The starting design is a 124-residue nanobody that lays its CDR2 along a strand of its target and against a neighbouring helix. The target is a right-handed parallel beta-helix repeat-containing protein from Caulobacteraceae.

Starting design: QVQLQQSGGGLVQAGGSLRLSCAASGRTFSDYDFGWFRQAPGKEREFVGGIFASVIIITYADSVRGRFTISRDDAKATVYLQMNSLKPEDTAVYYCATVRKGRRITKPTDMDIWGQGTQVTVSS

Target: MTDAANPILTLEPLGPGPTYTRINIWLPQLYIESARAGSQVIENRRFEGCLFEGPAVIIPVARCEFNGCDLGDQQGDPRSLMLAPLGKNRVVGPIAFKNCQFINCRFLGVGFTGEPAFLDDLTQAISGGAAQ

The binder's Ile56 and Ile58 pair backbone to backbone with the target's Phe66 and Gly68. Its Phe52, Ser54 and Ile57 meet the target helix around Asp121, while CDR3 makes little contact. All structures and binding outcomes here are computed predictions, not laboratory measurements. Each design is made from the incumbent, the best design so far.

## Design 1: F52L and R103Q

The binder's Phe52, in CDR2, rests on the target's Asp121, Gln124 and Ala125, and its Arg103, in CDR3, grazes Gln124. Is F52L with R103Q affinity-enhancing, affinity-reducing or neutral?

Strongly affinity-reducing, by prediction. No reliable bound arrangement emerges, and with two substitutions made together, neither can be singled out. The starting design remains the incumbent.

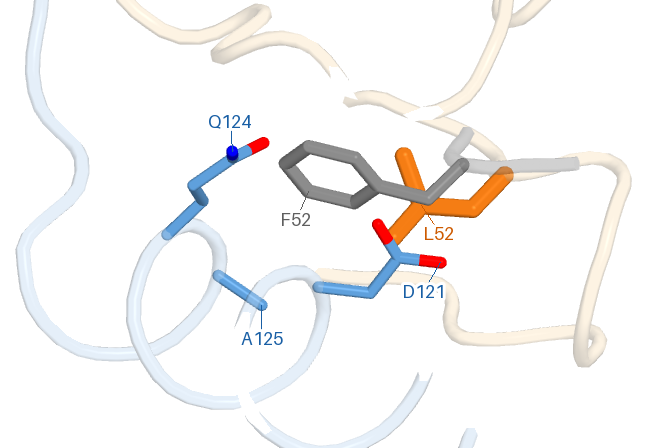
F52L beside target Asp121, Gln124 and Ala125, with the old side chain gray, the new one orange and target residues blue. Only one of the repeated predictions is pictured each time, with dashes for its possible hydrogen bonds; some don't hold up in repeat predictions, and the text doesn't count them.

## Design 2: F52R

F52R replaces the same ring, lying on the target's Asp121, Gln124 and Ala125, with arginine. Does it damage binding?

It does; predicted binding suffers badly, and the incumbent stays. The binder cannot be placed with confidence. Although arginine could in principle pair with Asp121, this spot probably prefers nonpolar packing to a long, charged side chain.

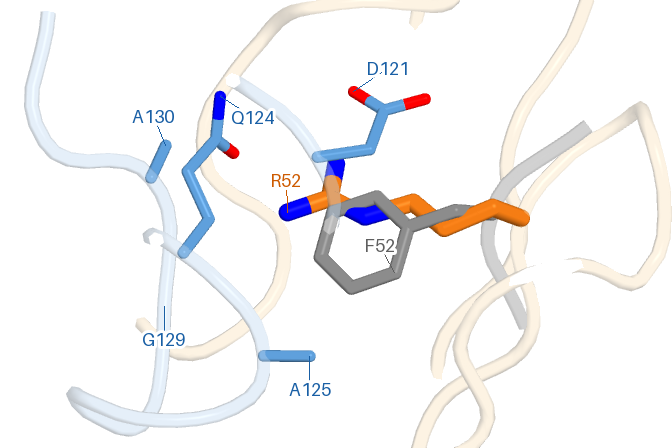
F52R laid onto the earlier pose, with target Asp121, Gln124 and Ala125.

## Design 3: I58R

The binder's Ile58, in CDR2, lies against the target's Glu65 and Asn67 and shares backbone hydrogen bonds with Phe66 and Gly68. Would I58R tighten or loosen the grip?

Loosen it, the prediction says, so isoleucine stays. The new pose is uncertain. Beta-branched residues such as isoleucine favor an extended backbone, so arginine may support the strand pairing less well.

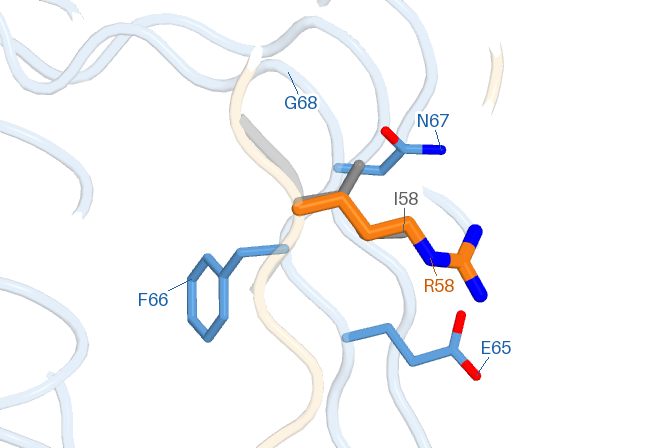
I58R with target Glu65, Phe66, Asn67 and Gly68.

## Design 4: I56T

The binder's Ile56, also in CDR2, touches the target's Glu65 and pairs with the backbone of Phe66. Is the interaction likely to be reinforced by I56T?

No, it is predicted to stay much as it is, and the incumbent is kept. Thr56 retains both contacts and adds a backbone hydrogen bond with the target's Cys64. Threonine is also beta-branched, which suggests that shape matters more here than hydrophobicity.

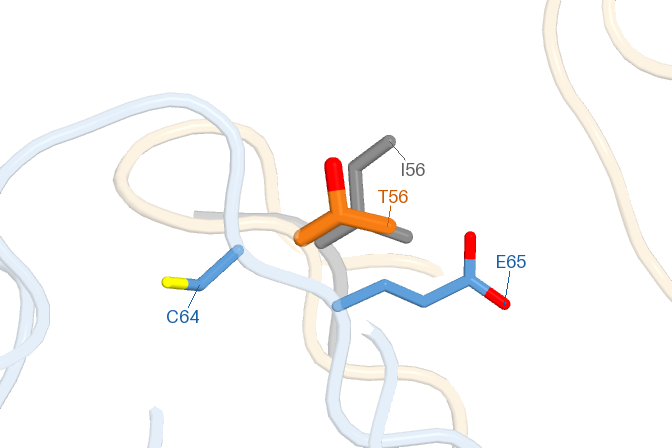
I56T with target Cys64 and Glu65.

## Design 5: I105T

The binder's Ile105, in CDR3, has no lasting contact with the target. How does I105T change binding?

It erodes predicted binding and is dropped. No dependable pose results, and the contacts do not explain the loss. The isoleucine may help hold its own loop in shape.

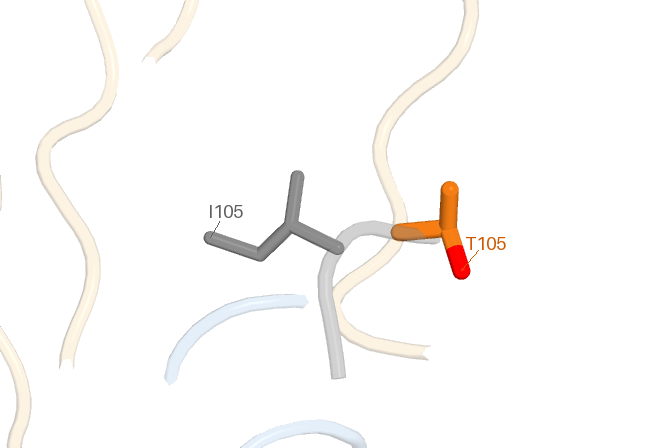
I105T, with no target residue near enough to draw.

## Design 6: G102Y

The binder's Gly102, in CDR3, only brushes the target's Gln124. Is the G102Y variant going to bind worse?

Yes, it is predicted to bind worse, and the incumbent stands. Its placement is unresolved. A bulky ring might crowd the loop, or the backbone might need glycine's freedom.

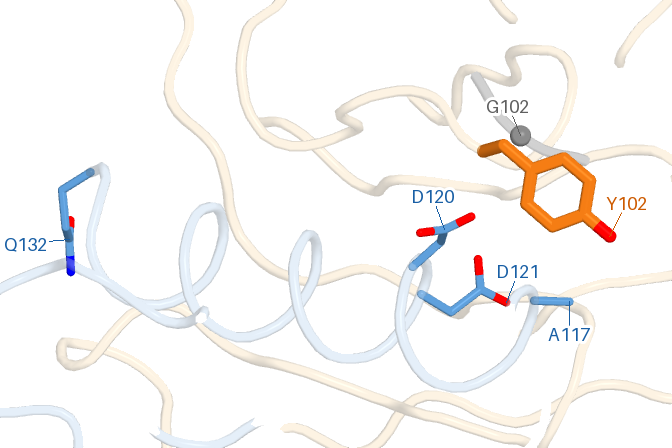
G102Y with target Ala117, Asp120, Asp121 and Gln132.

## Design 7: G102D

G102D gives that same glycine, at the fringe of the target's Gln124, a short acidic side chain. Does it enhance affinity, reduce it or do neither?

It reduces predicted affinity and is set aside, again without a trustworthy pose. Since tyrosine and aspartate both lose, the removal of glycine is a simpler explanation than bulk or charge alone.

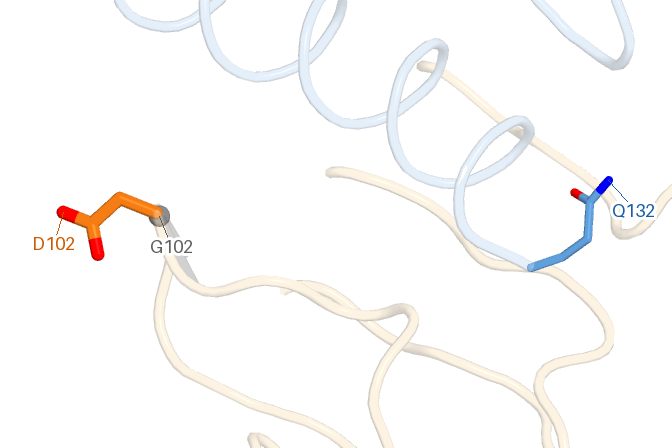
G102D with target Gln132.

## Design 8: G102A and I105L

In CDR3, Gly102 skims the target's Gln124 and Ile105 makes no steady contact. Does the conservative pair G102A and I105L damage binding?

It does; modelled binding suffers, and neither substitution is kept. The complex is too uncertain to read. The two effects cannot be separated, though the result fits a loop that is sensitive to small changes.

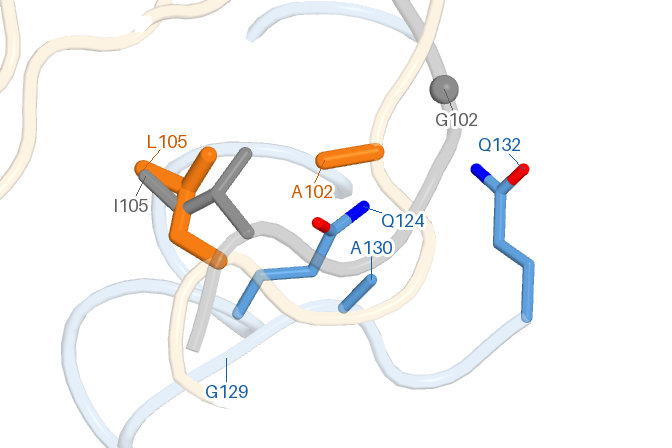
G102A and I105L laid onto the earlier pose, with target Gln124, Gly129, Ala130 and Gln132.

## Design 9: D33S

The binder's Asp33, in CDR1, sits close to the target's Asp121. Would D33S tighten or loosen the grip?

Tighten it, as computed, and this design becomes the incumbent. Ser33 itself hardly reaches Asp121, but the binder's Ser54 now packs against that residue and the backbone of its Gly102 forms a hydrogen bond to it. Removing the repulsion between two carboxylates probably lets the neighbouring loops settle onto the helix.

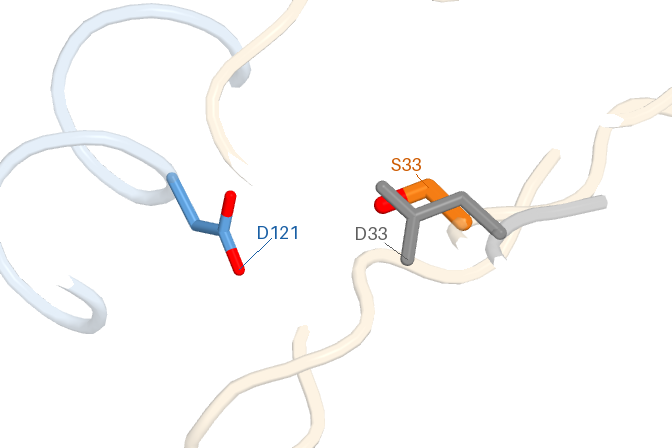
D33S with target Asp121.

## Design 10: I58K

The binder's Ile58 still leans on the target's Glu65 and Asn67 and pairs with Phe66 and Gly68. Is I58K likely to reinforce the interaction?

No, it is predicted to undermine it, and the incumbent holds. Lys58 keeps those contacts and even forms a salt bridge with Glu65. Nearby, however, the binder's Val55 loses contact with target Cys64, and its Ile57 trades target Phe118 for Phe66. With arginine also losing here, a long cationic side chain seems a poor exchange for branched, nonpolar support of the strand.

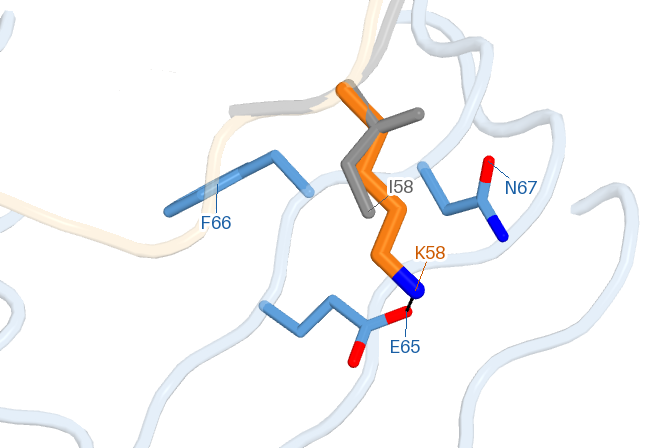
I58K with target Glu65, Phe66 and Asn67.

## Design 11: F52L

The binder's Phe52 covers the target's Asp121, Gln124 and Ala125. How does F52L change binding when made alone, with Ser33 in place?

It boosts predicted binding and joins D33S in the incumbent. Leu52 keeps contact with Asp121 and Gln124. In CDR3, Gly102 loses its hydrogen bond to the target's Asp121, but Arg104 now packs against the target's Gln124 and the Ile105 backbone hydrogen-bonds to it. A smaller nonpolar side chain may give that loop room to approach. The loss in Design 1 could therefore reflect R103Q, the presence of Asp33, or both.

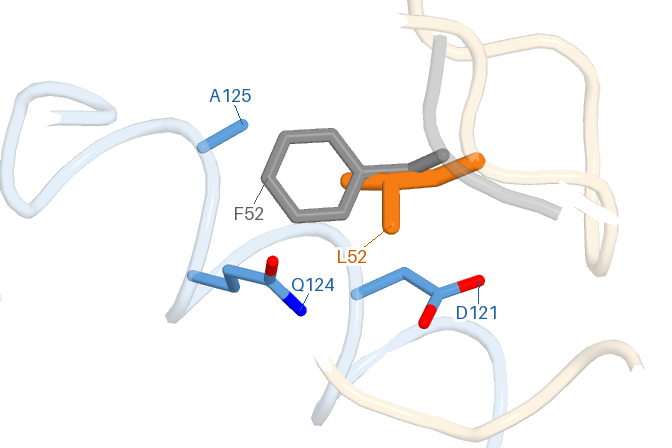
F52L with target Asp121, Gln124 and Ala125.

## Design 12: T59G

The binder's Thr59, in CDR2, makes only glancing contact with the target's Ala125. Is the T59G variant going to bind worse?

Yes, worse in the prediction, so threonine stays. Gly59 has just faint contacts with the target's Ala130 and Ala131. Glycine probably makes the strand too flexible next to the paired segment.

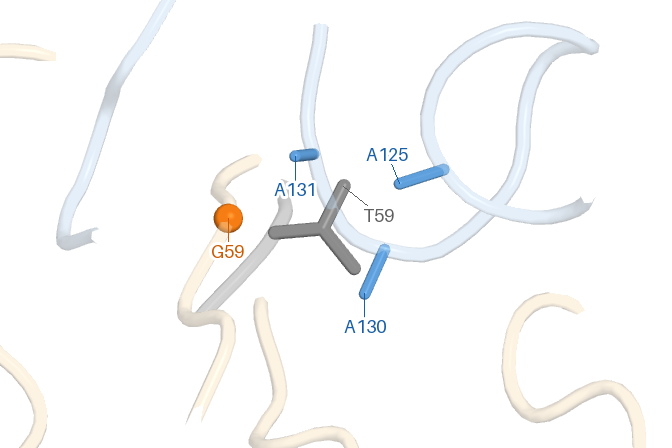
T59G with target Ala125, Ala130 and Ala131.

## Design 13: S54G

The binder's Ser54, in CDR2, sits against the target's Ala117 and hydrogen-bonds to Asp121 through both backbone and side chain. Is S54G affinity-enhancing, affinity-reducing or neutral?

Sharply affinity-reducing, as modelled, and the incumbent is unchanged. No convincing pose remains. Glycine removes the hydroxyl and frees the backbone, which likely undoes a polar anchor on the helix.

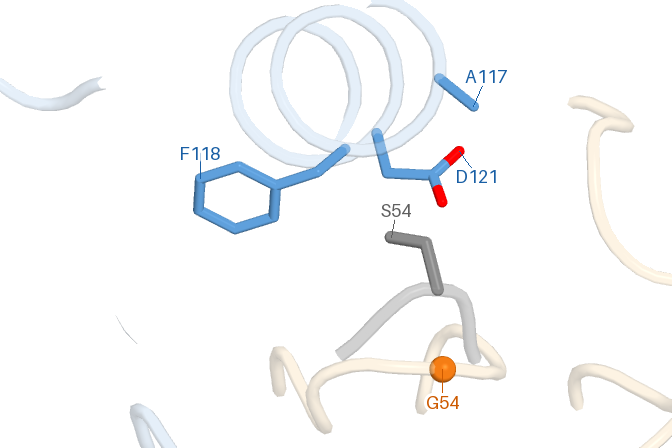
S54G with target Ala117, Phe118 and Asp121.

## Design 14: T106L

The binder's Thr106, in CDR3, lightly touches the target's Gln124 and Gln132. Does T106L damage binding?

It doesn't; predicted binding improves, and the incumbent gains T106L. Leu106 settles against the target's Gln124 and Gly128, while the binder's Thr59 gains a hydrogen bond to the backbone of target Ala125. Glycine leaves an open patch on a helix, and the longer leucine plausibly covers it better.

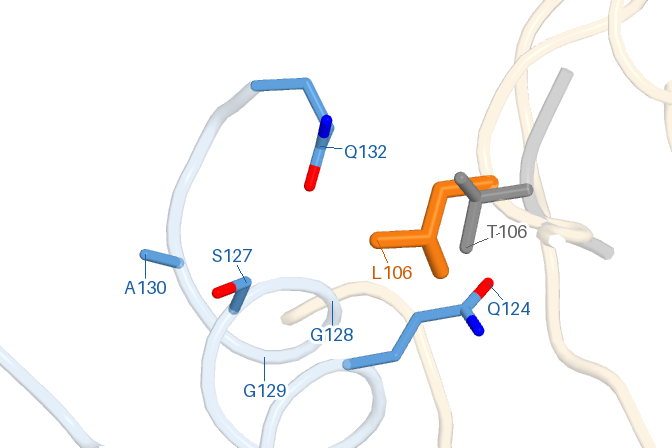
T106L with target Gln124, Gly128, Gln132 and their neighbours.

## Design 15: I57A

The binder's Ile57, in CDR2, contacts the target's Phe118, Asp121 and Leu122. Would I57A tighten or loosen the grip?

Loosen it greatly, by prediction, so isoleucine is retained. Ala57 scarcely reaches the target's Phe66 and Ala125, and new packing between binder Tyr60 and target Asn67 does not compensate. A methyl group appears too small to fill the hydrophobic space beside Phe118 and Leu122.

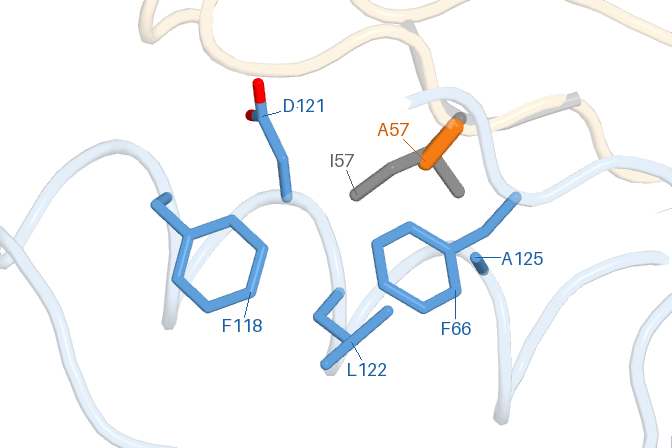
I57A with target Phe66, Phe118, Asp121, Leu122 and Ala125.

## Design 16: S30D and S33N

In the incumbent, neither Ser30 nor Ser33 of CDR1 holds a steady contact with the target. Is the interaction likely to be reinforced by S30D with S33N?

Yes, it is predicted to be reinforced, and both are carried forward. Neither Asp30 nor Asn33 makes a lasting target contact, so the contacts leave the gain unexplained, and neither substitution can take the credit alone.

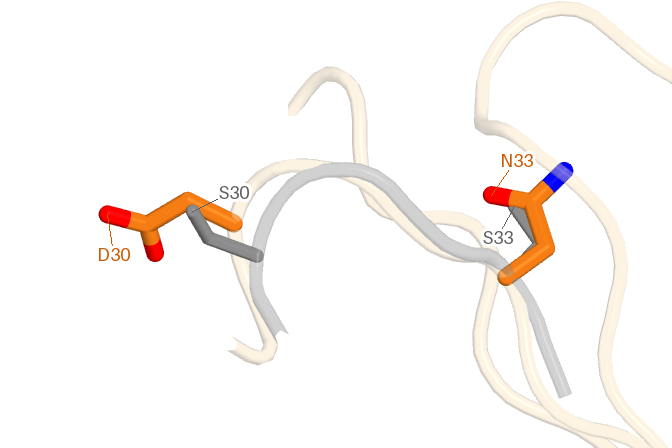
S30D and S33N, with no target residue near enough to draw.

## What the target wants

Design 16 is the best overall, carrying S30D, D33N, F52L and T106L relative to the start. It is predicted to bind far better than the starting design, with a confidently modelled interface.

Its sequence: QVQLQQSGGGLVQAGGSLRLSCAASGRTFDDYNFGWFRQAPGKEREFVGGILASVIIITYADSVRGRFTISRDDAKATVYLQMNSLKPEDTAVYYCATVRKGRRILKPTDMDIWGQGTQVTVSS

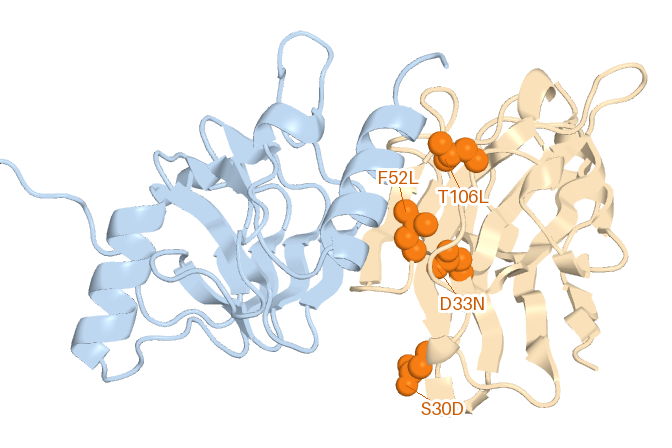
The final complex, with the target pale blue, the binder pale orange and side chains that differ from the start as orange spheres.

The predictions favor an interface carried by CDR2. Binder positions 56 and 58 pair with the backbone of the target's Cys64, Phe66 and Gly68 and suit beta-branched residues: isoleucine or threonine at 56, isoleucine at 58. The binder's Val55 and Ile57 supply nonpolar packing around target Phe118, and its framework Tyr60 hydrogen-bonds to target Asn67.

Along the helix, they favor serine at binder position 54 to hydrogen-bond with the target's Asp121, threonine at 59 to reach its Ala125, and leucines at 52 and 106 to pack around its Gln124. Binder position 33 does best with a neutral polar residue.

They disfavor an acidic side chain at binder position 33, a positive charge at 52 or 58, and trimming the side chains at 54, 57 or 59. They also favor leaving the binder's Gly102 and Ile105 alone, although changes there are tested only in the starting design.